A valine near the start of a helix lies at the center of this binding site, touched by both chains of the starting antibody Fv. It belongs to the target, an HPt domain-containing protein from Pantoea. Every structure and every verdict on binding below comes from computation rather than experiment.

Target sequence: MMDRQFEDTMMALMVTTLTEDLAKMKRLSLPDDNIRIADLVHRMTGSLRIAHQTRLAQACLHFEAQCRHGTTKTAVPDVMYKALQQRLEHYLLRLRHAITLADVTEEND

Starting design: VH: EVQLVQSGPELKKPGASVKVSCKASGYNITYYPMNWVRQAPGQGLEWMGWILPLLDQTTYADDFKGRFVFSLDTSVSTAYLQISSLKAEDTAVYYCERLSYDSNWGQGTLVTVSS VL: DIQVTQSPSSLSASVGDRVTITCITSTDVKNSINWYQQKPGKVPKLLISGASSLQPGVPSRFSGSGSGTDFTLTISSLQPEDVATYYCLQSYDVSLTFGQGTKVEIK

Modelled complex:
């Protein structure tokens, strides 16, 4: 049985986890941290799939593969890394907004 | 083998519109940014922006916000640049370029805007 | 936006000369600089990515160096086929910026 309390708890954990992971991403840089970035993105892929964010999870999986298969001389340009960060930040903002709406709905019930 | 083949030259009057195509082969255009770059006659390269379907993201350089629109049709592996309300200063060669491990350029499309 | 200033705007050198082109960015771009070559009447071609990584098939007389804000493209011994305009591009931010170009000619 999936109830509202379980879903709200999962969403709040997702917000906490993504906030921490994005902070780590911002402290890392290509090409020097390509493997650390790949490992971090790999973990985020799993969380995004659980949250049914299939398209964003696919993007993360593709980015991870590019980080692992490229050499330090042919690594993915920083612009793609920055674009992925922006996209993940946008998703996190949507999650926080959804939690706020859920809290208002429960108080009115 | 990656190839980018652009549509042919265009001669237009001020105020008209133009749509430049860039057909990609040898890779999946969903996964790589497609840059658009302008070069006016005798001038340097200007970055116009890029489009990336994977992230559902389009980014325009400041000077190209408004009249310039990037789009893609992944079913025919083709990127498009549309320019509306053409001005004489839009006369240039327009390049598409795939940004990845290596760089691949289209052959360029000359757009001439003349009264 | 990150500004990119290239110098010189043009130069003329003899075959065999060492040629140096510089690219300065307004903010730290780490190693996110590409160098492009555009021969007269041709499309641009990537020579160097990540400040110093030569693309396959690029002659070893080309080299790139620098990090942060100051970058250099060097041609150790200029050849006739190197007559071109050279551009640097920063790709650190989602908004990319070309330098204005350096035209290289033979005396």

Numbering runs sequentially along each chain rather than following an antibody scheme. H: and L: mark the binder's heavy and light chains, and residues without a prefix belong to the target.

The central valine is Val79, flanked by H:Trp50, H:Leu99 and L:Leu96. Its helix also presents Asp78, Met80, Lys82, Ala83, Leu84, Gln86 and Arg87. A neighboring helix carries Arg55, Ala59, His62 and Gln66, and loops around Pro31 and Thr74 border the site. Each step edits the best design so far and is compared with it.

The first step combines L:Y92L and L:D93T in CDR-L3, and predicted affinity decreases. L:Tyr92 lies against Asp78 and Lys82 and hydrogen-bonds to the lysine, whereas leucine has no polar tip and only grazes Lys82. Position L:93 hardly reaches Val79 with either side chain. The backbone hydrogen bond between L:Ser91 and Val79 also disappears. Losing the tyrosine is the likelier cause, though the edits are not tested separately, and neither is kept.

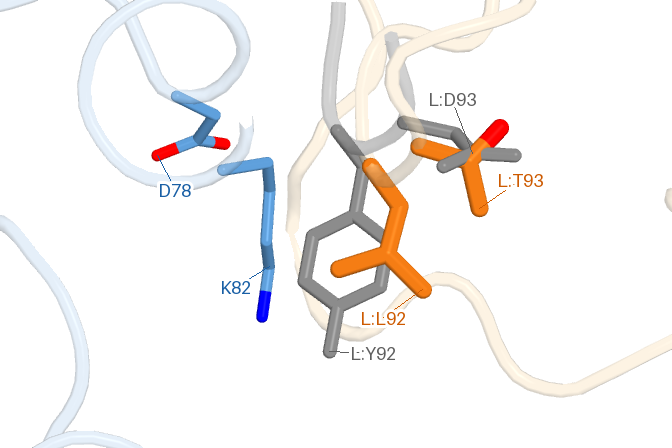
L:Y92L and L:D93T near Asp78 and Lys82, with old side chains in gray, new ones in orange and target residues in blue. These views use one predicted model apiece and draw its polar contacts as dashes; the text goes by what most predictions agree on, which may be fewer bonds.

With H:L55D, in CDR-H2, the design is a far poorer predicted binder. The leucine rests on Ala83, Leu84 and Arg87, and its backbone hydrogen-bonds to that arginine. The aspartate variant cannot be placed on the target with confidence, so its contacts are unknown. Although arginines are nearby, this spot probably calls for a nonpolar side chain, since a carboxylate is costly to bury against alanine and leucine. H:Leu55 stays.

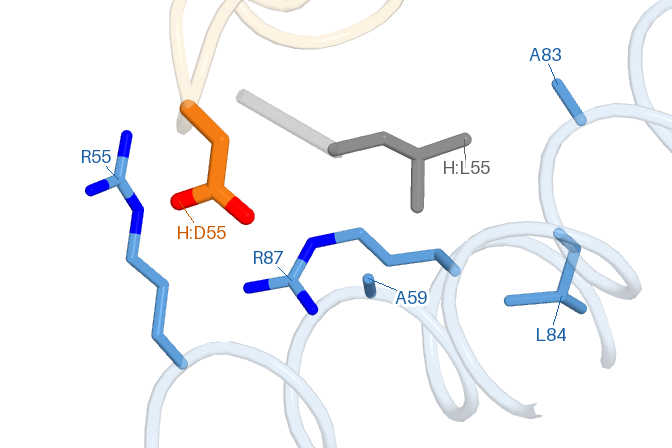
H:L55D laid onto the earlier design's pose, with Arg55, Ala59, Ala83, Leu84 and Arg87.

Next comes L:S91Y, in CDR-L3, for which predicted affinity decreases. The tyrosine leans on Asp78, but the backbone hydrogen bond that the serine makes with Val79 is gone. Elsewhere, H:Tyr32 loses its hydrogen bond to Gln66 while H:Asp56 gains a salt bridge with Arg55. Such distant changes suggest that the bulky ring shifts how the Fv sits. The edit is dropped.

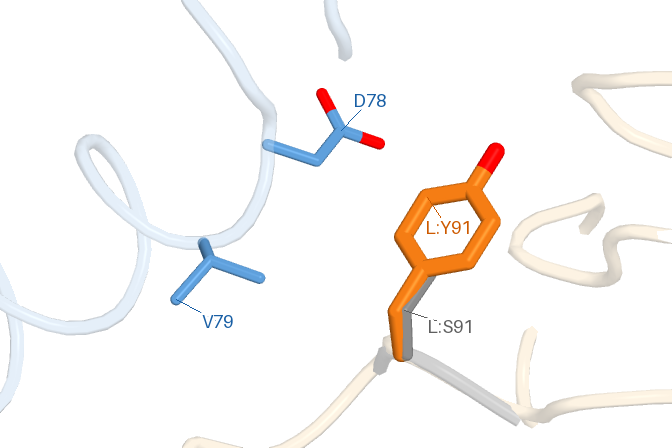
L:S91Y beside Asp78 and Val79, with the old binder laid onto the new pose.

H:D102S, in CDR-H3, leaves predicted affinity essentially unchanged. Neither aspartate nor serine holds a steady contact with the target, so removing the charge has little to act on in this pose. The aspartate remains.

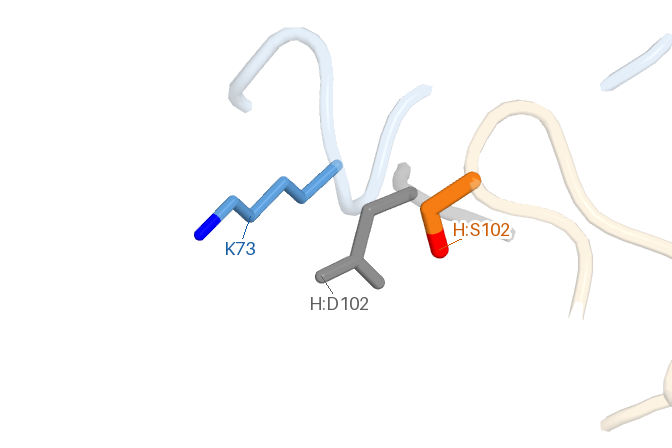
H:D102S shown with Lys73.

Pairing H:P33I in CDR-H1 with L:S91L gives a better predicted binder. The proline touches Met80, while isoleucine covers both Met80 and Val79, and H:Leu52 now settles against Met80 as well. L:Leu91 keeps the backbone hydrogen bond to Val79, although the bond from H:Tyr32 to Gln66 is lost. Fuller burial of the hydrophobic valine and methionine is a plausible explanation, but the credit cannot be divided between the edits. Both enter the best design so far.

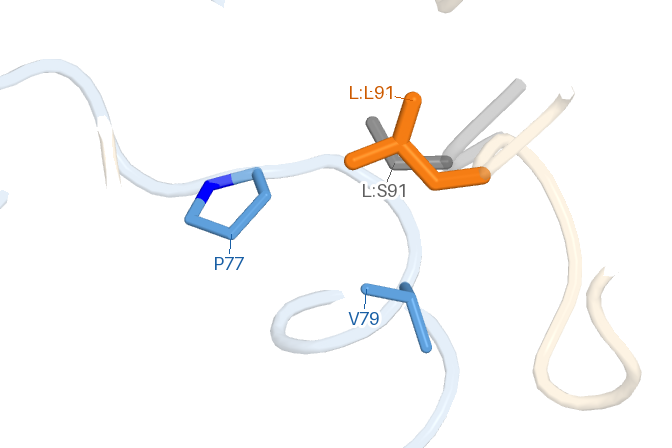
L:S91L beside Pro77 and Val79.

The following step makes H:Y31F in CDR-H1 and L:L54W in CDR-L2, and predicted affinity holds level. Phenylalanine lies on His62 as the tyrosine does, suggesting that the hydroxyl adds little. Position L:54 has no lasting contact with the target as either leucine or tryptophan. Neither edit is retained.

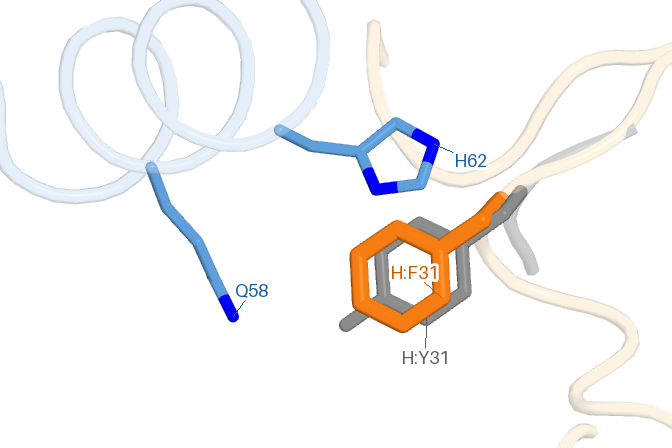
H:Y31F with Gln58 and His62.

After H:Y101D, in CDR-H3, the design is a comparable predicted binder. Both side chains touch Thr74. That an aromatic ring and a short acid serve equally suggests a loose, partly exposed contact with this loop. The tyrosine stays.

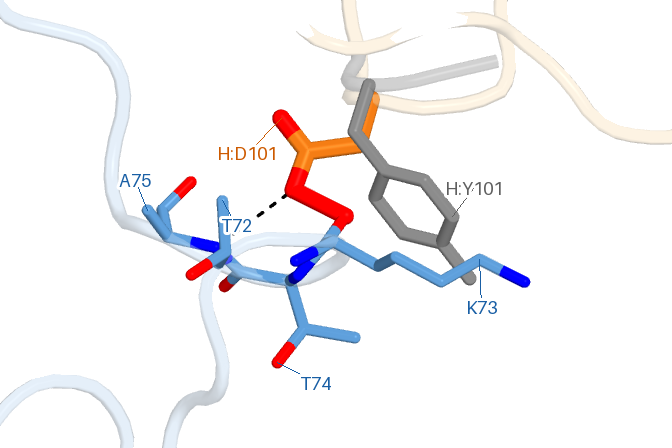
H:Y101D alongside Thr72, Lys73, Thr74 and Ala75.

Together, H:Y31I and the CDR-H2 edit H:W50M make a poorer predicted binder. Isoleucine only brushes His62, Gln66 and Met80, where tyrosine sits against His62. Methionine keeps the tryptophan's contact with Val79 but no longer reaches Ala83. A new contact between L:Ser53 and Lys73 does not make up the difference. Thinner packing at either edited position could be responsible, and both edits are discarded.

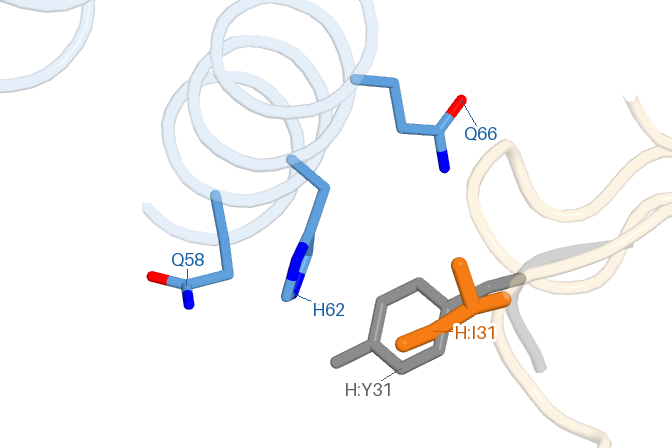
H:Y31I with Gln58, His62 and Gln66.

For L:N31K in CDR-L1 with L:V94L in CDR-L3, predicted affinity is about the same. The asparagine scarcely meets Pro31, whereas lysine lies against it and forms a salt bridge with Asp32. L:Leu94 retains the valine's contacts with Lys82 and Ala83 but gives up Gln86. In addition, L:Leu91 reaches Pro77 and the backbone of L:Tyr92 hydrogen-bonds to Lys82. These additions bring no net benefit, perhaps because an exposed salt bridge competes with water. The pair is set aside.

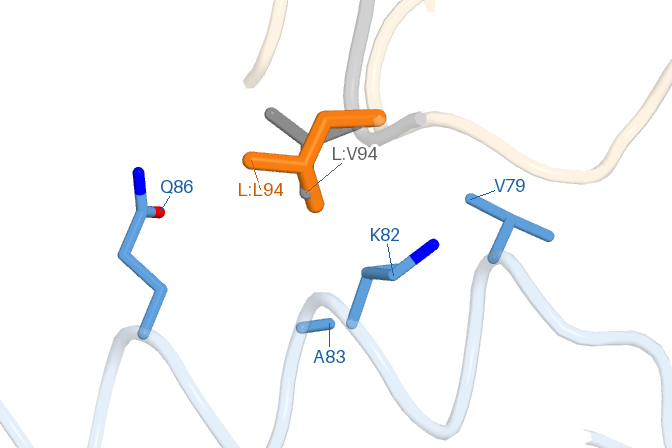
L:V94L among Val79, Lys82, Ala83 and Gln86.

L:V94L returns alongside the CDR-H2 edit H:P53A, with no appreciable change in predicted affinity. This time leucine matches the valine's contacts with Lys82, Ala83 and Gln86. H:Ala53 makes a backbone hydrogen bond to Arg55, which the proline only skims in the best design so far. Either aliphatic residue appears adequate at L:94, and neither edit is carried forward.

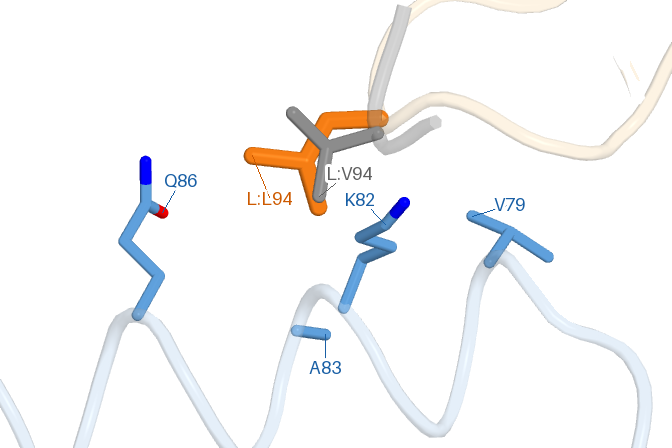
L:V94L shown with Val79, Lys82, Ala83 and Gln86.

With L:S32K, in CDR-L1, predicted affinity increases. Serine touches Asp78 and hydrogen-bonds to it. The longer lysine still lies along Asp78, but its hydrogen bond goes to the backbone of Leu30. Across the interface, H:Tyr32 now rests on Thr74 and bonds to its backbone, and H:Arg98 bonds to the backbone of Lys73. In exchange, L:Leu91 loses its backbone bond with Val79 and L:Tyr92 leaves Asp78. The gain may therefore come from a resettling of the Fv against the target's loops, rather than from simple charge pairing. The lysine is kept.

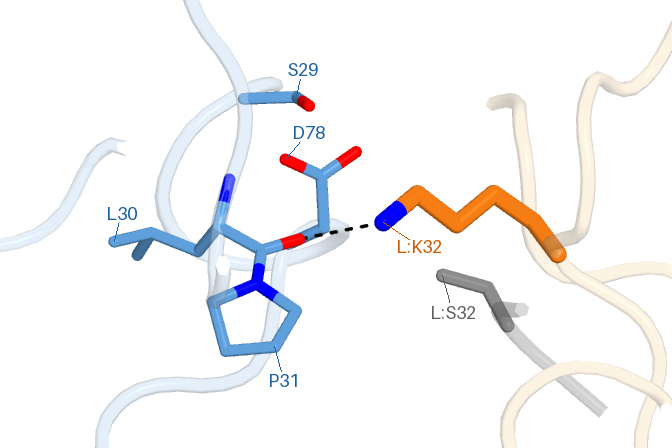
L:S32K with Ser29, Leu30, Pro31 and Asp78.

H:Q57M, in CDR-H2, yields a better predicted binder. Glutamine hydrogen-bonds to Gln86, whereas methionine lies on Ala83, next to H:Trp50 and H:Leu55. The salt bridge between H:Asp56 and Arg55, present just before this edit, is also lost. Covering the small nonpolar alanine seems to be worth more than these polar links, which water can readily replace. H:Met57 joins the best design so far.

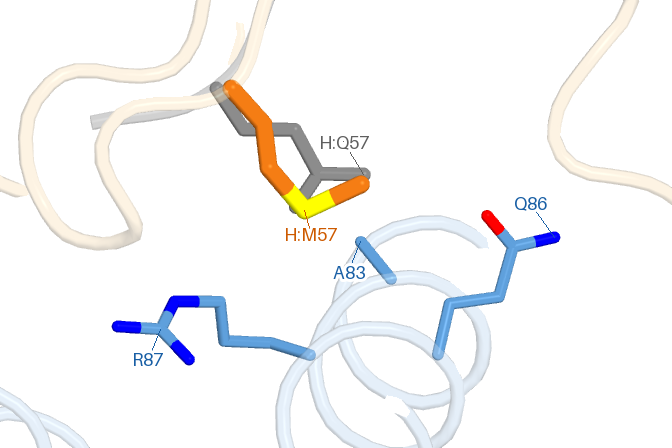
H:Q57M near Ala83, Gln86 and Arg87.

Predicted affinity stays level with H:Y31S. Even the small serine maintains contact with His62, and the salt bridge from H:Asp56 to Arg55 reappears. An aromatic ring is apparently not required here, which points tentatively to H:W50M as the cause of the earlier loss, although isoleucine may fit poorly in its own way. The serine is not adopted.

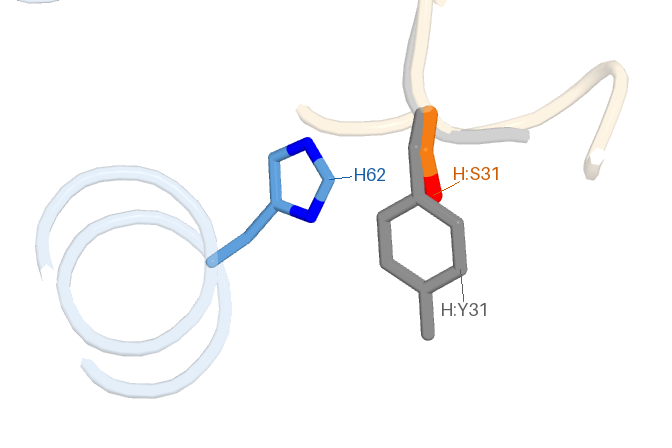
H:Y31S beside His62.

Combining H:Y101L with L:L91D produces an equivalent predicted binder. By now H:Tyr101 spreads over Ala75, Val76 and Pro77 and hydrogen-bonds to the backbone of Val76, while its leucine replacement touches only Ala75. L:Asp91 contacts Val79 as the leucine does, and H:Leu54 loses touch with Phe63. The contacts do not explain why these losses cost so little. The result does caution against crediting the earlier gain to a hydrophobic side chain at L:91. Both edits are left out.

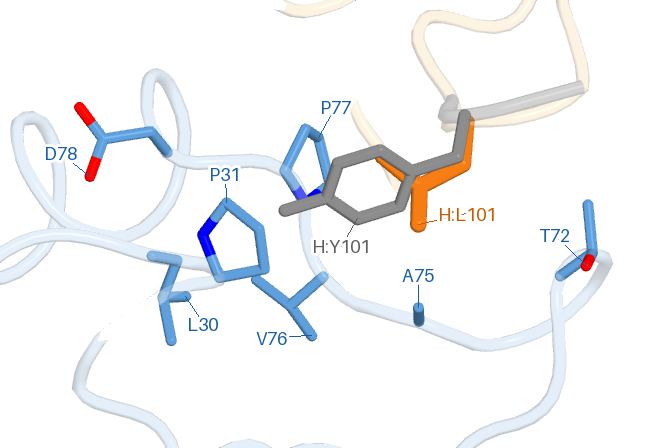
H:Y101L with Leu30, Pro31, Thr72, Ala75, Val76, Pro77 and Asp78.

H:Y31W makes little difference to predicted affinity. Tryptophan lies on His62 as tyrosine does, and the salt bridge between H:Asp56 and Arg55 again forms without evident benefit. With serine, phenylalanine and tryptophan all tolerated, this position probably sits at an open edge of the interface. The tyrosine remains.

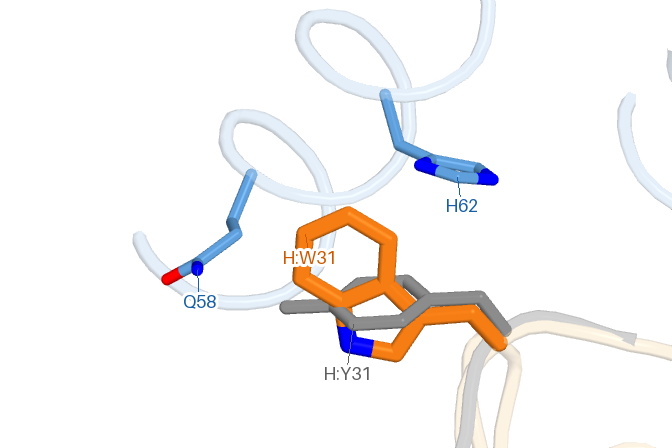
H:Y31W with Gln58 and His62.

The best design overall carries H:P33I, H:Q57M, L:S32K and L:S91L. It is a far better predicted binder than the starting design, and its interface is modelled with confidence.

Final design: VH: EVQLVQSGPELKKPGASVKVSCKASGYNITYYIMNWVRQAPGQGLEWMGWILPLLDMTTYADDFKGRFVFSLDTSVSTAYLQISSLKAEDTAVYYCERLSYDSNWGQGTLVTVSS VL: DIQVTQSPSSLSASVGDRVTITCITSTDVKNKINWYQQKPGKVPKLLISGASSLQPGVPSRFSGSGSGTDFTLTISSLQPEDVATYYCLQLYDVSLTFGQGTKVEIK

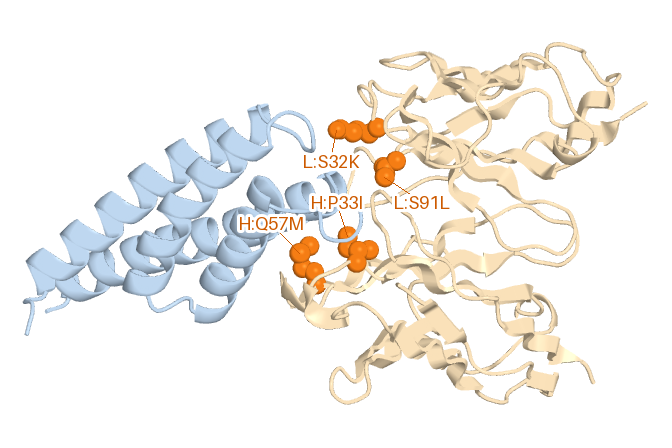
The whole final complex, with the target in pale blue, the binder in pale orange and side chains that differ from the start as orange spheres.

Against this target, the predictions favor nonpolar cover for the helix face formed by Val79, Met80, Ala83 and Leu84. Leucine at H:55 and methionine at H:57 have the most direct support. Isoleucine at H:33 and tryptophan at H:50 fit the same pattern, though each is tested only in a paired edit, and H:Leu52, H:Leu99 and L:Leu96 complete the cover. At the rim, the predictions favor lysine at L:32, long enough to pass Asp78 and hydrogen-bond to the backbone of Leu30, and probably tyrosine at L:92 beside Lys82.

Positions H:31, H:101 and L:94 accept several side chains, and added salt bridges to Asp32 or Arg55 bring no evident predicted gain. The changes to avoid are an acid at H:55 above all, a bulky tyrosine at L:91 and, less certainly, the loss of the aromatic rings at H:50 and L:92.